Biochemist: The target is a bacterial polymerase nucleotidyl transferase domain-containing protein.

Target sequence: MDRTLALDILRKSQPALRQRGVRRAALFGSVARGNHRPDSDIDIMIEIDPDAHVTVFDYADLKDYIAGLFDRPVDVVNRAQLKPQVAPTAVADAIYAF

Starting antibody Fv, numbered sequentially along each chain: VH: QVQLQQSGPGLVKPSGTLSLTCAVSGASISGKAEHSWVRQSPGRGLEWIGGIYNKGDTFYSPSLKSRVTMSVDQPKNQFSLHLTSVTAADTAVYYCARLDIYSVYWGQGTLVTVSS VL: DIQLTQSPSSLSVSVGDRVTITCRASQAIRRSLAWYQQKPGKAPKLLLYAASTLQSGVPSRFSGSGSGTDFTLTISSLQPEDFATYYCQHGGSLGFFGGGTKVEIK

Computed backbone of the complex, before any changes:
């Protein structure tokens, strides 16, 4: 999946994502870098609005919603929950849709 | 590292008020999480009583709504359950719970017996 | 109102057995279904949520499946520490728990 198409899908979904507690959403990983393989997952990083009420169950529903936006496997991560060894690379690669 | 510690009496007279408190450590009660009470009667399953969000927004089980009140003590990082007009049917193990973006956390449970 | 019906209500099984427990919702709930384990005198412990997502620290012998109204918890090879009561729960603010399934030694 092309980087531009993936970003456009996220941007068009901004109202629904914000209603579900997402403040920002970005691509990262190989699709964001432009060096992905045809079978690569889409890596999406989200930032949860600190004022939003989001439980583990709400978060699972949110991930399902985002996965349903794409015709490929999606890996959704919460920026606040990134492991220390992953966070610098993911943030450096990030291209924000909003 | 989030922990919930319950306190309150385990014996309540019929028609009295059941009152329990849950102290939260390792997280702020004023954060974006649900703080709830769940009960379990002997030989029965688990029953959600109600939940409290933010600074006092509450939702209660429809079957208990007329008798239940929940509250938050922000300075003490605690939340409480009050159930009025109790009968023998309210005898149960009561659990406090916290539901946040990471998990569901439970208190240790308090057996409350409604008896003369 | 969503009603959750678990079956069976109890199972007599041996260590090493494959265990299957079902939960049926009275109306479609997509994948908003959680599973809990409870041992006597202990609080429930979250095992799975979103029908099939394993909670951190839960052994991989536990798995979940289902969508809509019919959901399954599977233990691939029962261990001695798995004798417990298992509950399903609708993962929403208004959900109720299922009636439970007691898994006990044959």

The structures and binding effects are all computed estimates that only experiments could confirm.

Does the antibody bind better with heavy-chain L99G/Y102V?

Structural biologist: No, it is predicted to bind worse. In the starting CDR-H3, L99 rests against target T55 and F57, and Y102 against target Q81. The mutant has no reliable pose. Both substitutions shrink a contacting side chain, which probably costs packing, but their effects can't be separated.

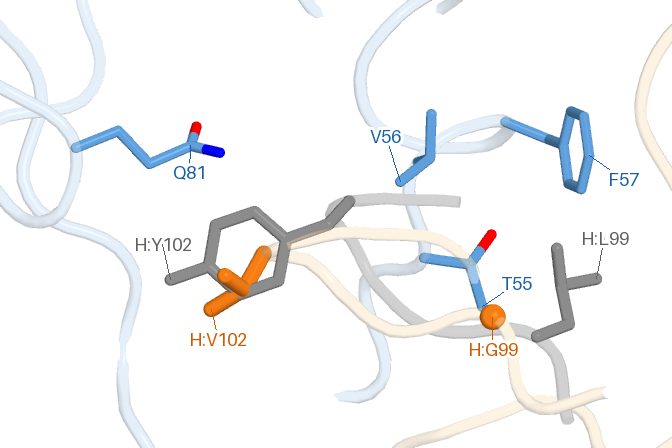
Heavy-chain L99G/Y102V near target T55, F57 and Q81, with old side chains gray, new ones orange and target residues blue. These views use one predicted model apiece and draw its polar contacts as dashes; the description keeps to bonds found in a majority of the models.

Biochemist: Rate heavy-chain A33T/I101L as positive, negative or null for affinity.

Structural biologist: Negative, the prediction says. A33 in CDR-H1 only grazes target H53, while I101 in CDR-H3 nestles against target V54 and Y59. The mutant can't be placed with confidence. Leucine branches differently and may fit less well, though either substitution could be responsible.

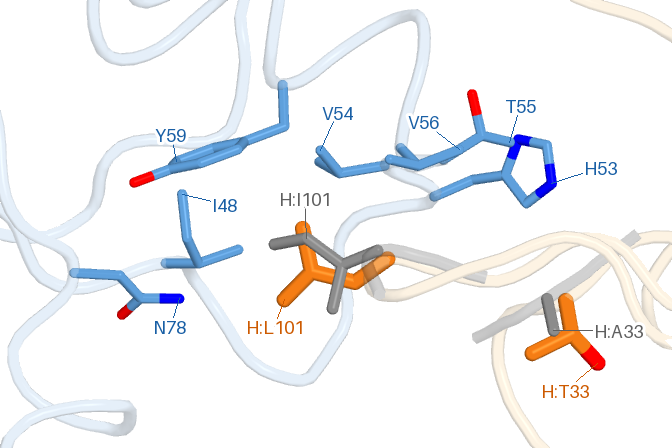
Heavy-chain A33T/I101L with target H53, V54 and Y59.

Biochemist: Does heavy-chain S103M tend to improve or spoil binding?

Structural biologist: It tends to spoil predicted binding. S103 in CDR-H3 just brushes target V56, and with methionine no dependable pose emerges. There may be too little room for a long side chain.

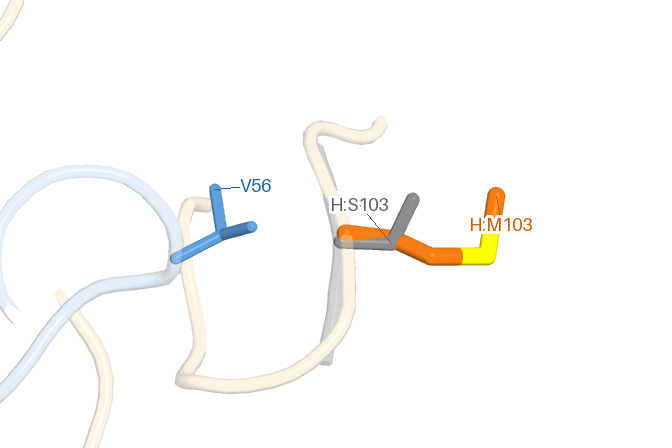
Heavy-chain S103M beside target V56.

Biochemist: Should heavy-chain D100G go into the affinity-maturation round?

Structural biologist: No; it is expected to undermine binding badly. D100 in CDR-H3 makes a backbone-to-backbone hydrogen bond with target V56. Glycine could in principle keep that bond, yet the mutant has no convincing pose. Perhaps aspartate holds the loop in the shape the bond requires.

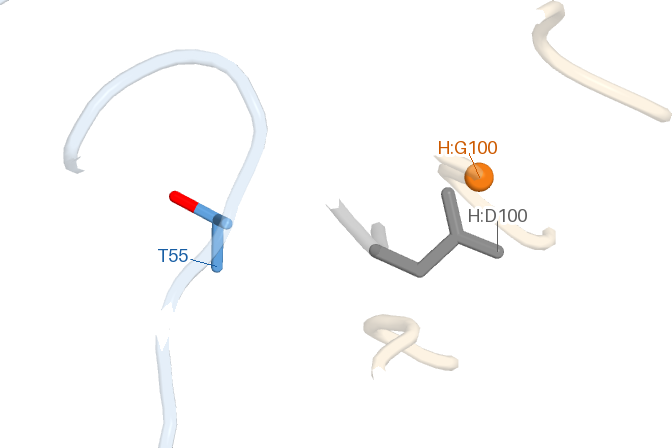
Heavy-chain D100G laid onto the starting design's pose, near target T55.

Biochemist: Is binding better with heavy-chain K32P?

Structural biologist: Yes, it is predicted to be better, and this becomes the working design. K32 in CDR-H1 lies against the target loop at P50, D51 and A52. Proline only skims P50 and A52, and heavy-chain E34 loses its backbone hydrogen bond to target H53. These contacts don't explain the gain, though proline might stiffen CDR-H1 helpfully.

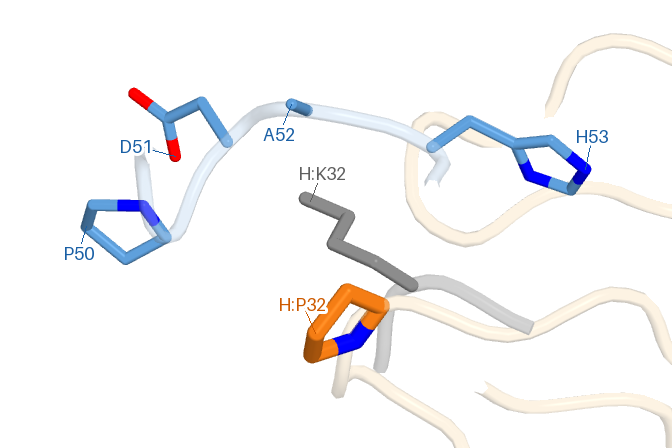
Heavy-chain K32P beside target P50, D51, A52 and H53.

Biochemist: How would you rate heavy-chain Y102K for affinity?

Structural biologist: Strongly negative in the model. The tyrosine leans on target Q81, and the lysine mutant has no trustworthy pose. A broad aromatic ring may offer a surface that a thin, charged chain cannot, which would also fit the earlier loss involving valine here.

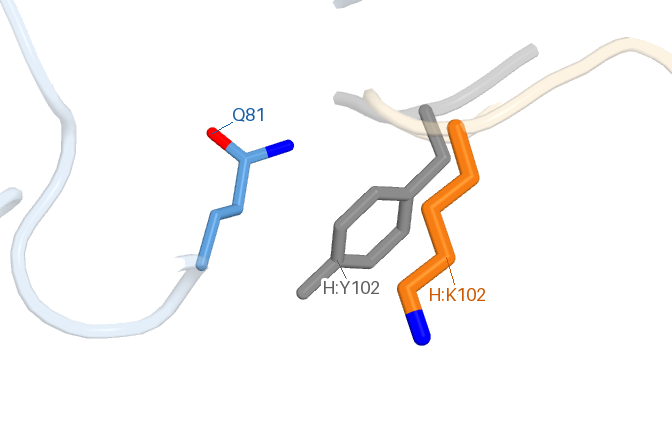
Heavy-chain Y102K laid onto the working design's pose, near target Q81.

Biochemist: Does heavy-chain D100R help or harm binding?

Structural biologist: It is predicted to harm it severely. Aspartate has that backbone bond to target V56, whereas arginine leaves the pose uncertain. With both tiny glycine and long, positive arginine faring so poorly, I infer that aspartate's own shape or charge supports the loop.

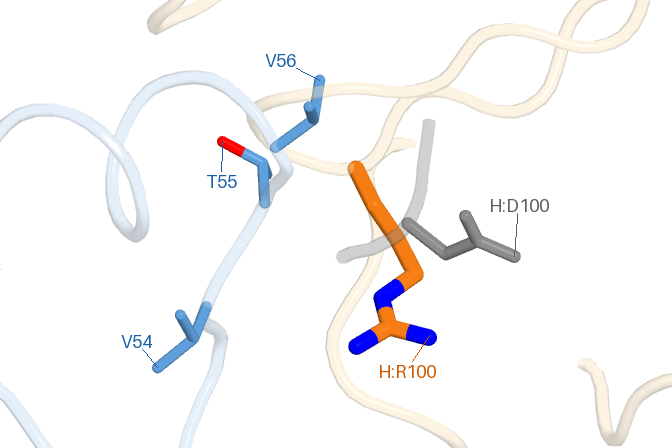
Heavy-chain D100R laid onto the working design's pose, near target V54, T55 and V56.

Biochemist: Does heavy-chain A33T alone belong in the maturation round?

Structural biologist: It's optional; computed binding is about the same, so the working design keeps alanine. Either residue only grazes target H53, although with threonine, heavy-chain E34 also settles against H53. This points to I101L as the likelier cause of the earlier paired loss, though the background now differs.

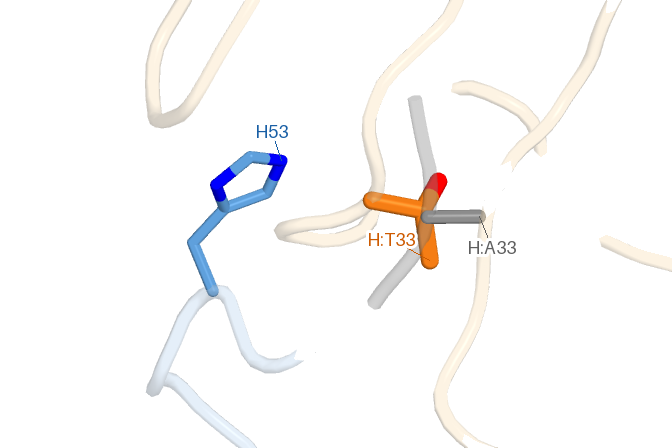
Heavy-chain A33T beside target H53.

Biochemist: Does the antibody bind better with heavy-chain I101V?

Structural biologist: No, the prediction is worse. Both residues press against target V54 and Y59 and form a backbone hydrogen bond with V54, so the contacts don't show why. Valine is one carbon smaller and may fill the space less completely. The leucine mutant hints that shape matters too.

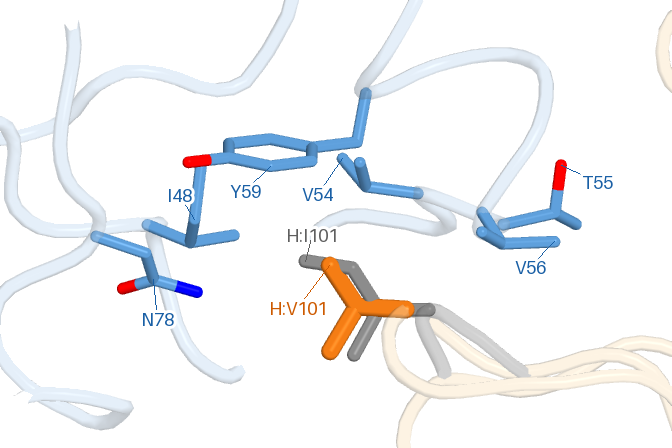
Heavy-chain I101V among target I48, V54, Y59 and N78.

Biochemist: Is heavy-chain P32T with light-chain S32K positive, negative or null?

Structural biologist: Positive, by prediction, and both enter the working design. Threonine restores the fuller contact with target P50, D51 and A52 that proline had loosened. In CDR-L1, serine scarcely reaches target D61, while lysine lies against it. A positive charge plausibly suits that acidic helix, but neither substitution can take the credit alone.

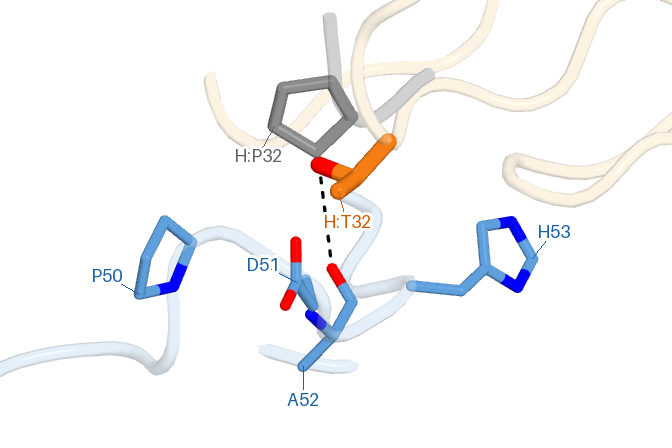
Heavy-chain P32T beside target P50, D51 and A52.

Biochemist: Would heavy-chain I101E improve binding or spoil it?

Structural biologist: It is expected to spoil it badly. Isoleucine sits against target V54 and Y59, and with glutamate no credible pose is found. Burying a charge among those hydrophobic side chains is probably costly. Together, the mutants here suggest a site that needs both isoleucine's nonpolar character and its shape.

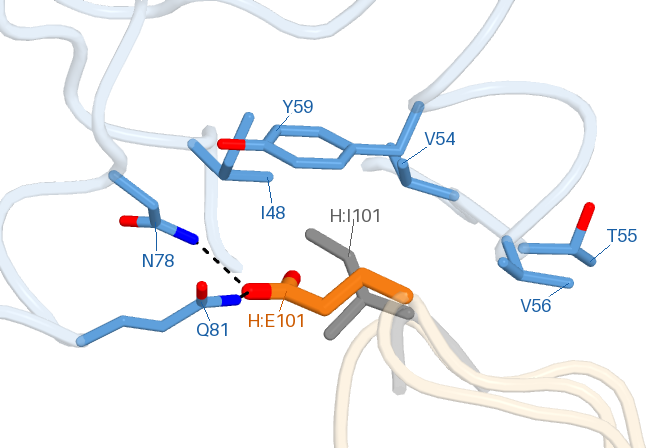
Heavy-chain I101E among target I48, V54, Y59 and N78.

Biochemist: Should light-chain G95K go into the maturation round?

Structural biologist: Yes; it gives a large predicted boost and joins the working design. Glycine in CDR-L3 has no consistent target contact, whereas lysine lies against target F57, probably using its hydrocarbon stem to cover the ring. The heavy chain gains too: T32 meets target V54, while in CDR-H2, D57 hydrogen-bonds to target H53 and F59 rests against it. The whole Fv may be seating better.

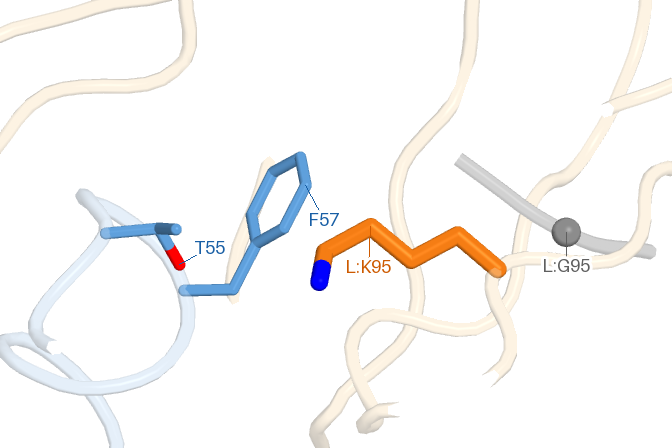
Light-chain G95K near target T55 and F57.

Biochemist: Is binding better with heavy-chain E34H/D57N?

Structural biologist: No, it is computed to be far worse. At CDR-H1 position 34, histidine contacts target T55 more fully than glutamate does. But N57 loses the hydrogen bond and packing that D57 has with target H53. Heavy-chain T32 also shifts toward target D51 and H53, gaining a backbone bond to H53 while giving up target P50 and V54, including a backbone bond to V54. The altered grip on this loop may be the cost, though I can't assign it to either substitution.

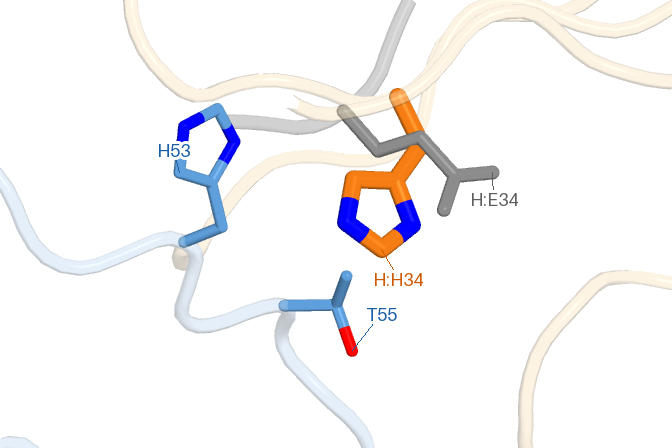
Heavy-chain E34H near target H53 and T55.

Biochemist: How does light-chain R30K rate for affinity?

Structural biologist: Null, most likely, on the predictions, so arginine stays. Either residue at this CDR-L1 position forms a salt bridge with target D61. Lysine also comes near the like-charged target R20, with no evident net penalty. Keeping the positive charge may be enough.

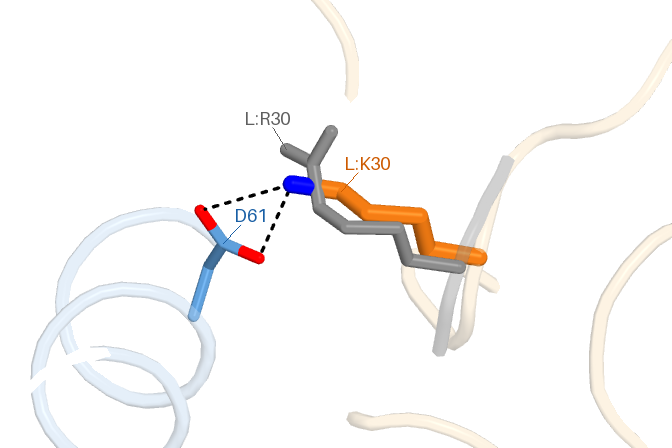
Light-chain R30K beside target D61.

Biochemist: Does heavy-chain L99I tend to improve or spoil binding?

Structural biologist: Neither, according to the model, and leucine stays. Both side chains lie against target T55 and F57, and heavy-chain K55 picks up packing on target D51 without apparent benefit. This site seems to accept either branching pattern provided the hydrophobic bulk remains.

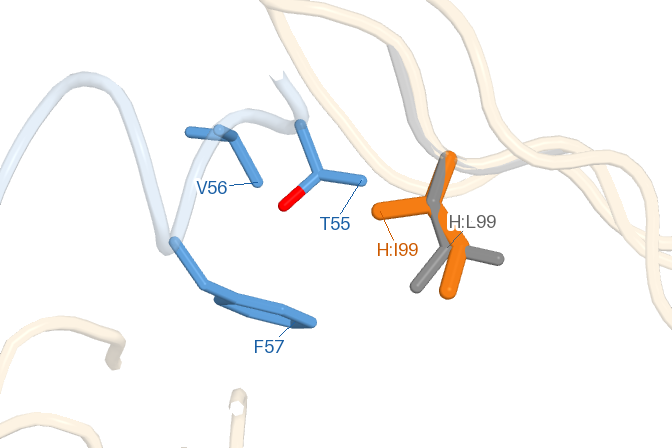
Heavy-chain L99I near target T55, V56 and F57.

Biochemist: Which design comes out best overall?

Structural biologist: The one carrying heavy-chain K32T, reached through proline, and light-chain S32K/G95K. It is predicted to bind far better than the starting antibody, with a confidently modelled interface.

Final sequence: VH: QVQLQQSGPGLVKPSGTLSLTCAVSGASISGTAEHSWVRQSPGRGLEWIGGIYNKGDTFYSPSLKSRVTMSVDQPKNQFSLHLTSVTAADTAVYYCARLDIYSVYWGQGTLVTVSS VL: DIQLTQSPSSLSVSVGDRVTITCRASQAIRRKLAWYQQKPGKAPKLLLYAASTLQSGVPSRFSGSGSGTDFTLTISSLQPEDFATYYCQHGGSLKFFGGGTKVEIK

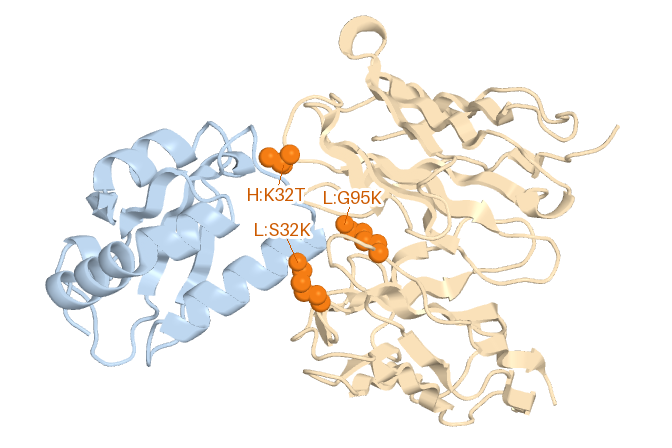
The whole final complex, with the target pale blue, the antibody pale orange and side chains that differ from the start as orange spheres.

Biochemist: What does this target want from a binder?

Structural biologist: The predictions favor nonpolar cover for the helix at target V56 and F57. Heavy-chain L99 and V104 surround F57, together with light-chain A34, framework Y49 and K95. Heavy-chain 99 can be leucine or isoleucine. The following CDR-H3 positions look stricter: aspartate at 100 with its backbone bond to target V56, isoleucine at 101 against target V54 and Y59, tyrosine at 102 against target Q81, and probably something small at 103.

They also favor positive CDR-L1 side chains facing the acidic helix. In the final model, light-chain R30 pairs with target D61, R31 with target D64, and K32 with target D58. Along the target loop, heavy-chain T32 contacts P50, A52 and V54, heavy-chain K55 pairs with target D51, and heavy-chain Y53, D57 and F59 hold target H53.

The predictions argue against replacing heavy-chain D100 with glycine or arginine, shrinking or charging heavy-chain I101, putting lysine at heavy-chain 102 or methionine at 103, and combining heavy-chain E34H with D57N.